The target is the ribonuclease VapC from Mycobacteriaceae: MRCVDVNVLVYAHRADMPEHQAYRGLLEDLANAEEPLGLPDAVCSGFLRVMTNRRVFSVPSPAGEVWQAIDSLLTAPAVMRLRAGERHWSLFRRLVDEAGVTGNDIADAYLAAYAVENNATWLSADRGFSRFRGLRYRHPLD

The starting binder is a nanobody: QVQLQESGGGLVQPGGSLRLSCAASGTIKSSFLLGWYRQAPGKERELVASISILGNTDYAESVEGRFTISRDNVKNTLYLQMNSLKPEDTAMYYCRDDIKGSWGQGTQVTVSS

The predicted pose of the binder on its target:
């Protein structure tokens, strides 16, 4: 299983983003592969938050369009929705403590716990995720 | 393990210039929205300037035309160029990732005659 961070979804869905074409192609390949693509609920929430933010985009995406993009992605053959399972909370706590993250960096441990719980490779443009022991992190374009 | 770290503050005369820097380990290049904030003694923190990953900038009215925010994604650094400094600009200056809500530890700017 592979999981994608918010930045992968944003880059793939906005033509004005750097490296958009590469991320669009990657997301299409992931969604149509044999290997499952896990889509955490928290990643979908973050995707909505960034896409609709007028401080990020001068012409933000309407929330309805972002919901349609999520719905379309969830119909793809390899894509499955991920919820926090019974192990997520204890894995989250372990990732926080072992990496020594504090403040808003705790949110990265929360996302990483989805990938660890599901034995997934975590794909993020944020190389800061390499700090988490037990997380199989890869940069999406490496 | 400070994810954001400010530098470049100091003591300067009115009309002078300073350049603040904010270094981040591995996060600023992928950050959708970054900002500079300031807090004077006994006042609340206020947004000074922000810059998106696309280069969209916003400035507080009190600094517009005097301050310039910029980001260097290769050096993974956020900058604030402060020109024509006034005593009212005296504050602790913080960088922030406005999407993640992460703060730096701050750098002091003092403008005195």
């Amino acid at each position: 299983m592979r999981c994608v961070d918010v930045n992968v979804l944003v880059y793939a869905h906005r033509a004005d983003m750097p490296e958009h074409q590469a991320y669009r192609g990657l997301l299409e390949d992931l969604a149509n592969a044999e290997e499952p693509l896990g889509l955490p609920d928290a990643v979908c929430s973050g995707f909505l938050r960034v896409m609709t933010n007028r401080r990020v985009f001068s012409v933000p995406s309407p929330a309805g369009e972002v919901w349609q993009a999520i719905d379309s992605l969830l119909t793809a053959p390899a894509v499955m929705r991920l919820r926090a399972g019974e192990r997520h909370w204890s894995l989250f706590r372990r990732l926080v403590d072992e990496a020594g993250v504090t403040g808003n960096d705790i949110a990265d441990a929360y996302l990483a716990a989805y990938a660890v719980e599901n034995n997934a490779t975590w794909l993020s443009a944020d190389r800061g995720f390499s700090r988490f022991r037990g997380l199989r992190y890869r940069h999406p374009l490496d | 393990q400070v994810q954001l770290q400010e530098s470049g503050g100091g003591l300067v005369q009115p009309g002078g210039s300073l350049r603040l820097s904010c270094a981040a380990s591995g996060t600023i290049k992928s950050s959708f929205l970054l900002g500079w904030y300031r807090q004077a003694p006994g006042k609340e923190r206020e947004l000074v300037a922000s810059i998106s990953i696309l280069g969209n900038t916003d400035y507080a009215e009190s600094v517009e035309g005097r301050f310039t925010i910029s980001r260097d994604n290769v050096k993974n650094t956020l900058y604030l160029q402060m020109n024509s400094l006034k005593p009212e600009d005296t504050a602790m200056y913080y960088c922030r990732d406005d999407i993640k809500g992460s703060w730096g530890q701050g750098t002091q700017v003092t403008v005195s005659s």

The site combines a hydrophobic patch (Val10, Tyr11, Met17, Val50, Val56, Phe57), a loop carrying Arg55, and an acidic cluster (Asp105, Asp108, Asp126). Numbering runs sequentially along each chain, not by an antibody scheme. All structures and binding changes here are computed from predicted interfaces, not measured.

## Positions 33 and 100

Problem: Binder Leu33 in CDR1 rests on target Arg55 and Val56, while Lys100 in CDR3 forms salt bridges with Asp108 and Asp126. I'm tempted to skip a candidate with glutamate in place of Leu33 and asparagine in place of Lys100. Would I miss a better binder?

Solution: No, predicted binding falls sharply, with no reliable pose. Lost packing, lost charge pairing or both could be responsible.

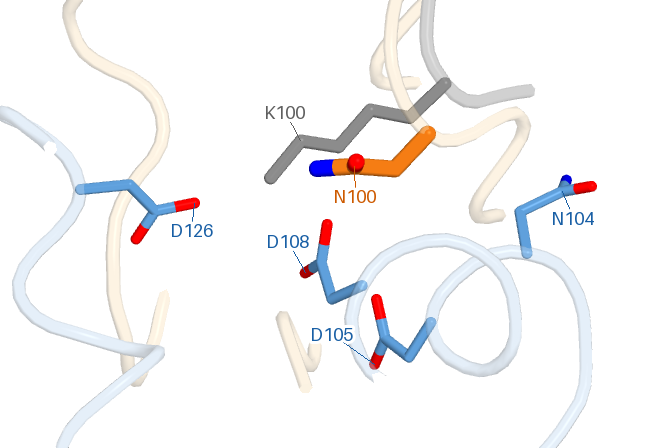
Asparagine in place of Lys100, overlaid on the earlier pose near target Asp108 and Asp126, with the old side chain gray, the new orange and target residues blue. The close-ups each come from a single predicted structure, whose polar contacts are dashed; some don't hold up in repeat predictions, and the text doesn't count them.

## Position 98

Problem: Binder Asp98 in CDR3 forms a salt bridge with target Arg55. How does tryptophan in place of Asp98 affect predicted binding strength?

Solution: It decreases, and the pose becomes uncertain. The bulky, neutral ring probably cannot replace the charge pair.

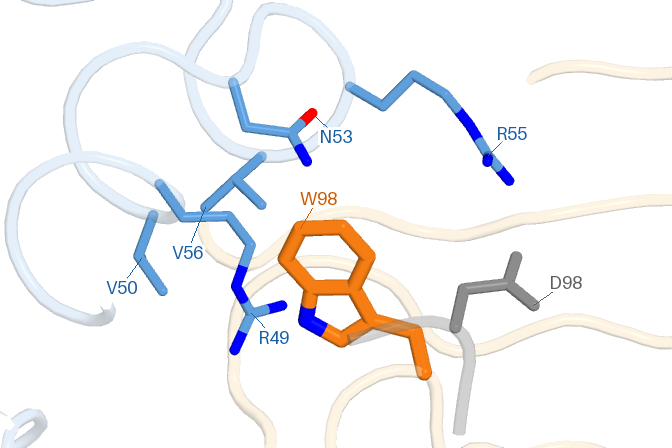
Tryptophan in place of Asp98, overlaid on the earlier pose near target Arg55 and Val56.

## Positions 32 and 98

Problem: Binder Phe32 in CDR1 nestles against target Asn7, Val10, Tyr11, Met17, Val50 and Val56; Asp98 pairs with Arg55. Are histidine in place of Phe32 and tryptophan in place of Asp98 likely to reinforce the interaction?

Solution: No, they are predicted to undermine it severely, leaving no dependable pose. The drop exceeds tryptophan's alone, suggesting that polar histidine suits this greasy patch poorly.

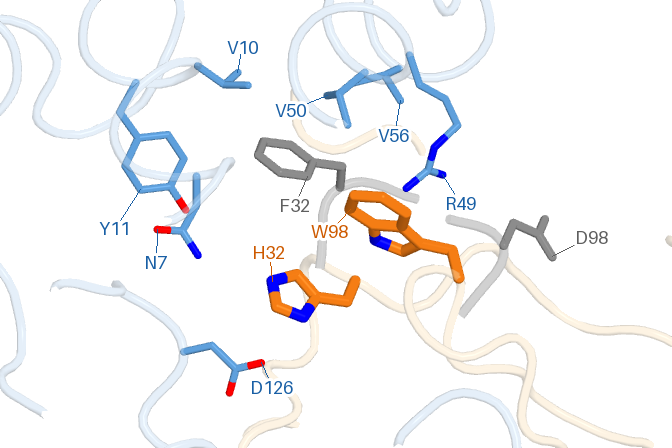
Histidine in place of Phe32 and tryptophan in place of Asp98, overlaid on the earlier pose near target Tyr11, Val50 and Val56.

## Position 56

Problem: Binder Asn56 in CDR2 hydrogen-bonds to the backbone of target Val56. Does glutamate in place of Asn56 gain or lose predicted affinity?

Solution: Neither; it stays about level, and the starting design remains the running best. Glutamate bonds to target Ser58's side chain and backbone instead, apparently an even trade.

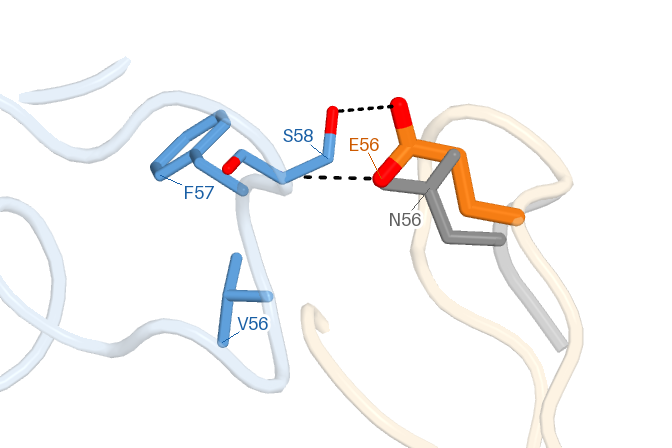
Glutamate in place of Asn56, beside target Val56, Phe57 and Ser58.

## Positions 52 and 100

Problem: Binder Ser52 in CDR2 touches target Val56 and hydrogen-bonds to its backbone; Lys100 pairs with Asp108 and Asp126. Do methionine in place of Ser52 and arginine in place of Lys100 leave predicted affinity intact?

Solution: No, it drops steeply, and no trustworthy pose emerges. Arginine keeps the charge, but either larger side chain might crowd the interface.

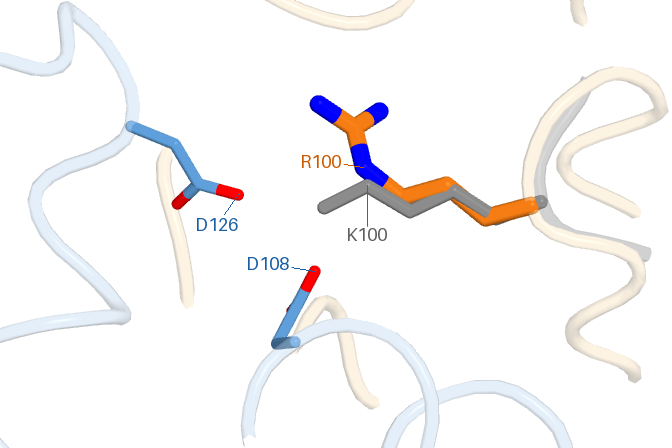
Arginine in place of Lys100, overlaid on the earlier pose near target Asp108 and Asp126.

## Position 54

Problem: Binder Leu54 in CDR2 lies against target Asp16, Met17 and Phe57. Would dropping the candidate with valine in place of Leu54 mean missing a better binder?

Solution: Yes, keep it; predicted binding improves, making it the running best. Valine retains Asp16 and Phe57, while binder Asn56 switches to bonding with the backbone of target Arg54 and Arg55. The shorter side chain may let CDR2 settle more comfortably.

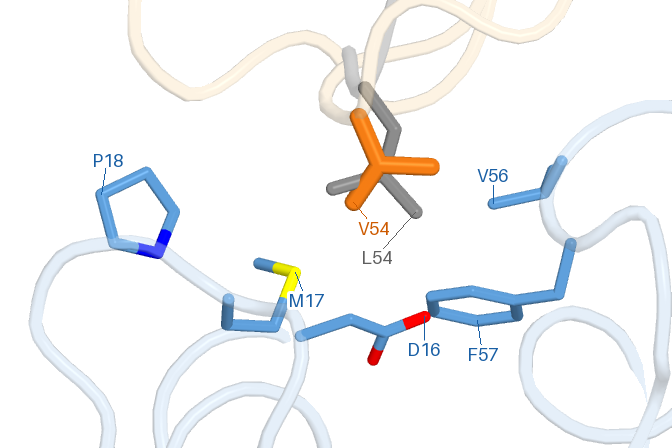
Valine in place of Leu54, beside target Asp16, Met17 and Phe57.

## Positions 52 and 102

Problem: Binder Ser52 hydrogen-bonds to target Val56's backbone, and Ser102 in CDR3 to Asp105. What do threonine in place of Ser52 and glycine in place of Ser102 do to predicted binding?

Solution: Very little, and neither is kept. Both bonds vanish, though threonine still touches Val56. The pose shifts, and new bonds from binder Ser25 and Thr27 to target Asp105, Asp126 and Arg127 may compensate.

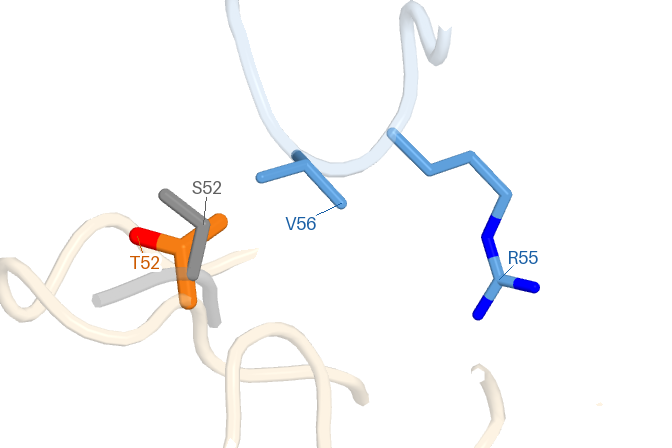
Threonine in place of Ser52, beside target Arg55 and Val56.

## Position 100

Problem: Binder Lys100 pairs with target Asp108 and Asp126. Is histidine in place of Lys100 likely to strengthen the interaction?

Solution: No, it is predicted to weaken it. Shorter and mostly neutral, histidine only grazes those aspartates and Asn104. In this design, the salt bridges seem to go unreplaced.

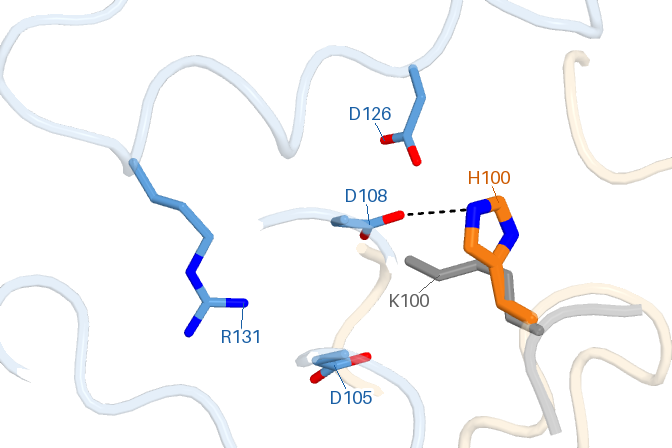
Histidine in place of Lys100, near target Asp105, Asp108 and Asp126.

## Positions 29 and 99

Problem: Binder Lys29 in CDR1 brushes target Tyr11 and Glu19, and the backbone of Ile99 in CDR3 hydrogen-bonds to Arg49. With glutamate in place of Lys29 and leucine in place of Ile99, is predicted affinity gained or lost?

Solution: It is gained, and both edits join the running best. Glu29 touches target Ala125 and hydrogen-bonds to His139 and, through its backbone, Tyr11, despite the like charge of nearby Glu19. Leu99 makes only light contact. Glutamate's new bonds are a plausible cause, but neither edit is tested alone.

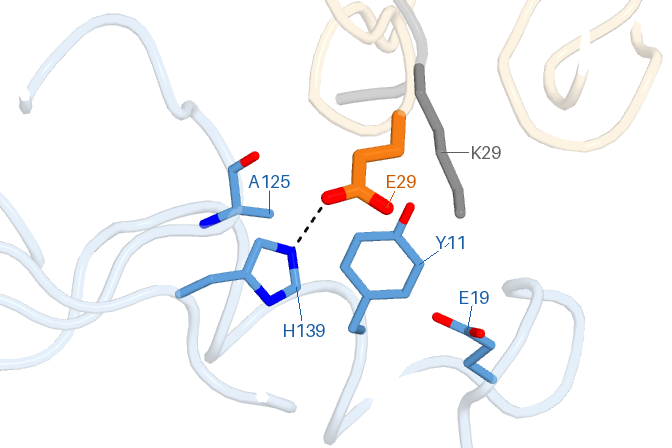
Glutamate in place of Lys29, among target Tyr11, Glu19, Ala125 and His139.

## Position 32

Problem: Binder Phe32 now contacts target Asn7, Val10, Tyr11, Met17 and Val50. Does leucine in place of Phe32 preserve predicted affinity?

Solution: No, it drops. Leucine keeps only Val50, so being hydrophobic appears insufficient without the ring's breadth.

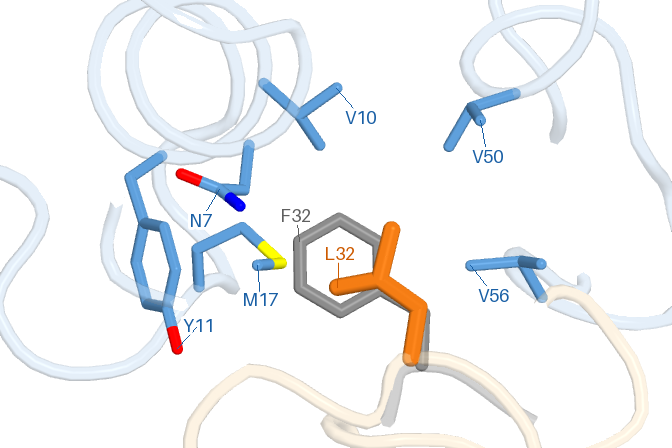
Leucine in place of Phe32, near target Val10, Tyr11, Met17 and Val50.

## Positions 29 and 30

Problem: Binder Glu29 bonds to target Tyr11 and His139, and Ser30 sits against Ala125 and Asp126. If I skip arginine in place of Glu29 with threonine in place of Ser30, do I miss a better binder?

Solution: No, predicted binding declines. Arginine loses those bonds and approaches target Arg127, which probably repels it. Threonine keeps only Ala125 and may share the blame.

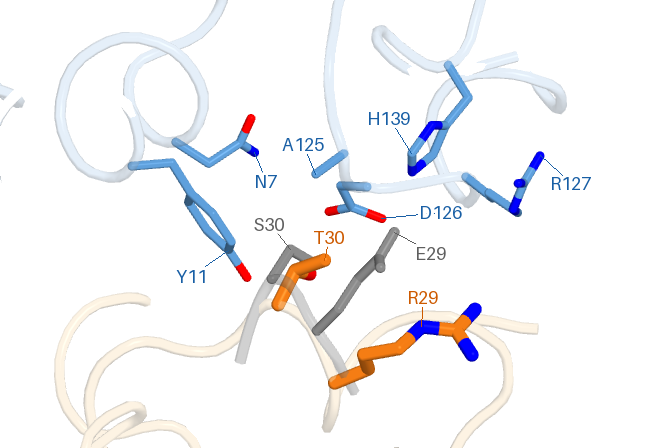
Arginine in place of Glu29 and threonine in place of Ser30, near target Ala125, Arg127 and His139.

## Position 98 again

Problem: Binder Asp98 still pairs with target Arg55. What is the predicted impact of asparagine in place of Asp98?

Solution: Binding strength is predicted to fall sharply. Asparagine finds no lasting contact, although binder Asp58 picks up Arg55. Since the shape hardly changes, negative charge at position 98 appears to be what matters.

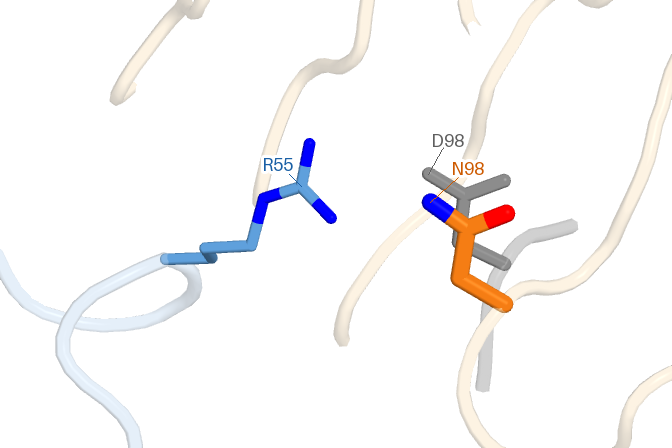
Asparagine in place of Asp98, near target Arg55.

## Positions 98 and 102

Problem: Binder Asp98 pairs with target Arg55, while Ser102 now only skims Asp105. Are glycine in place of Asp98 and aspartate in place of Ser102 likely to reinforce the interaction?

Solution: No, the model has it weakening greatly. Glycine forfeits the salt bridge, and binder Glu29 loses its bonds. Asp102 hydrogen-bonds to target Asn104 but sits near Asp105, possibly adding repulsion.

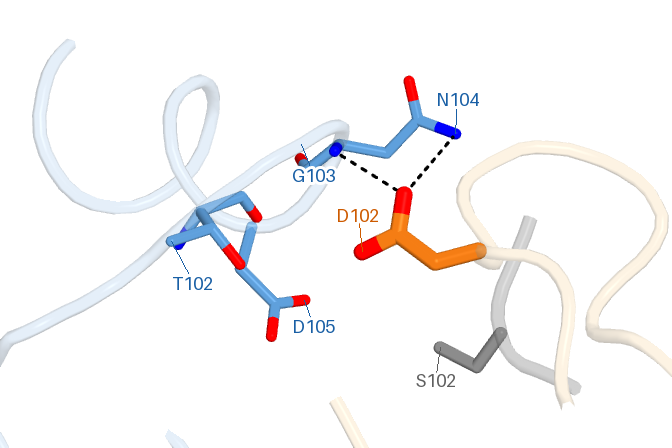
Aspartate in place of Ser102, beside target Asn104 and Asp105.

## Positions 28 and 100

Problem: Binder Ile28 in CDR1 has no stable target contact; Lys100 pairs with target Asp108 and Asp126 and bonds through its backbone to Asn104. Does a candidate with leucine in place of Ile28 and histidine in place of Lys100 gain or lose predicted affinity?

Solution: It gains, and becomes the running best. Leu28 stays off the target, and His100 keeps only the backbone bond. Elsewhere, binder Glu29 gains a salt bridge with target Arg127, and binder Gln1's backbone bonds to Asp126. Histidine alone hurt earlier, so Leu28 or the intervening edits may have changed how the loops sit.

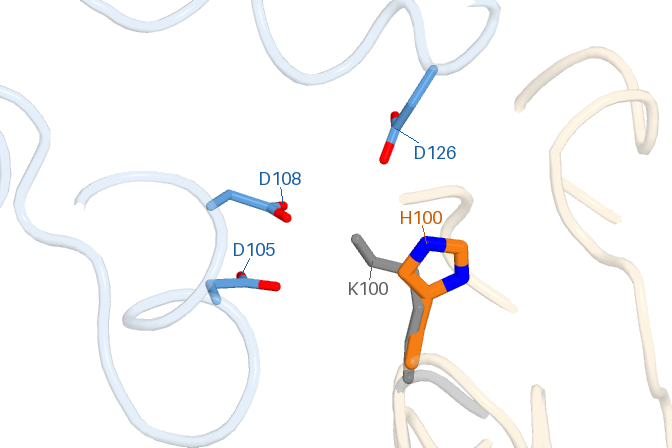
Histidine in place of Lys100, with target Asp105, Asp108 and Asp126.

## Position 54 again

Problem: Binder Val54 now rests on target Asp16, Met17 and Phe57. Does histidine in place of Val54 leave predicted affinity intact?

Solution: No, it plunges. Histidine keeps Met17 and Phe57 and bonds to target Val56's backbone, but binder Asn56 loses its bonds to the backbone of Arg54 and Arg55. The larger ring may displace CDR2.

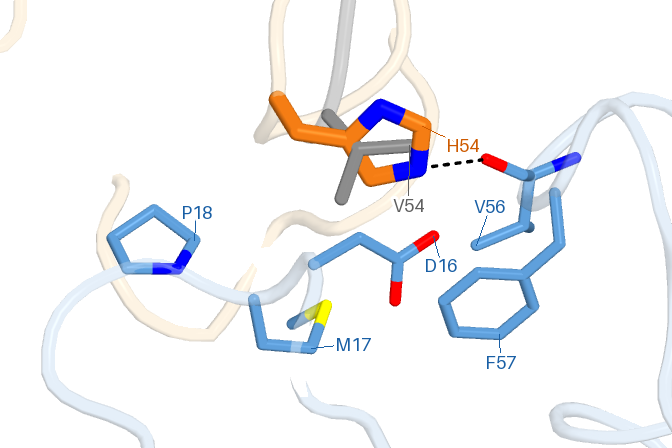
Histidine in place of Val54, beside target Met17, Val56 and Phe57.

## Positions 54 and 100

Problem: Binder Val54 touches target Asp16, Met17 and Phe57, and His100's backbone bonds to Asn104. Would dropping lysine in place of Val54 with asparagine in place of His100 cost me a better binder?

Solution: No, predicted binding is far weaker. Lysine keeps the packing and bonds to Asp16's backbone, but Asn100 loses its bond and binder Glu29 loses target Arg127. Either edit could be unsettling the loops.

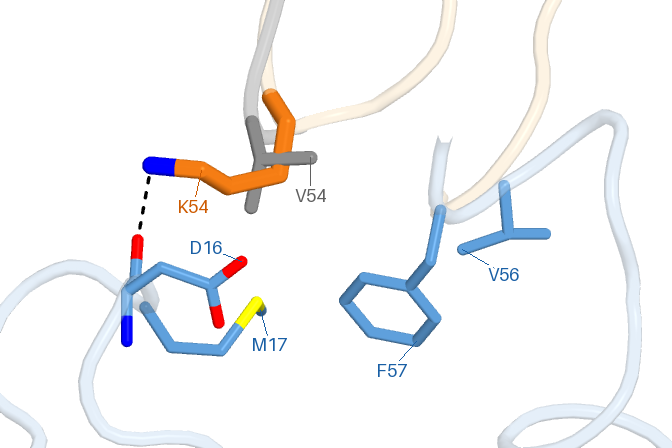
Lysine in place of Val54, beside target Asp16, Met17 and Phe57.

## Position 99

Problem: Binder Leu99 now leans on target Val50. How does valine in place of Leu99 change predicted binding strength?

Solution: It decreases, so leucine stays. Valine seems too short to reach Val50, and binder Gly101 loses its backbone bond to target Asn104.

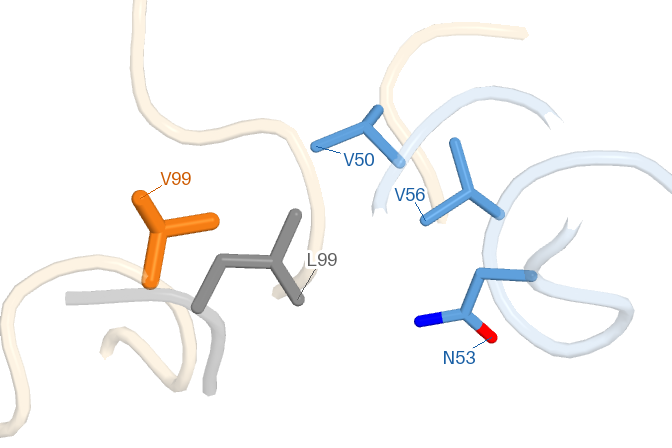
Valine in place of Leu99, near target Val50, Asn53 and Val56.

## What the target wants

The best design overall carries Leu28, Glu29, Val54, Leu99 and His100, and is predicted to bind far better than the start, with a confidently modelled interface: QVQLQESGGGLVQPGGSLRLSCAASGTLESSFLLGWYRQAPGKERELVASISIVGNTDYAESVEGRFTISRDNVKNTLYLQMNSLKPEDTAMYYCRDDLHGSWGQGTQVTVSS

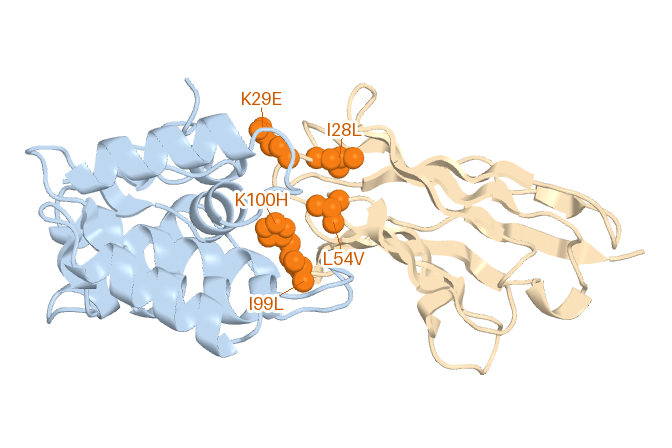
The final complex, with the target pale blue, the binder pale orange and side chains that differ from the start as orange spheres.

The predictions favor two anchors on the binder: a broad aromatic ring at position 32 for the target's hydrophobic patch, and aspartate at 98 for target Arg55. They also favor compact valine at 54 against target Phe57, and leucine's reach at 99 toward Val50. Glutamate at 29 appears to suit target Arg127 and His139, though it is never tested alone. Position 100 depends on context: lysine is preferred early, yet histidine works later alongside Leu28.

The predictions argue against removing the charge at 98, shrinking the ring at 32, shortening 99 or putting a large polar residue at 54. Combined edits also cast doubt on a positive charge at 29, near target Arg127, and a negative one at 102, beside target Asp105.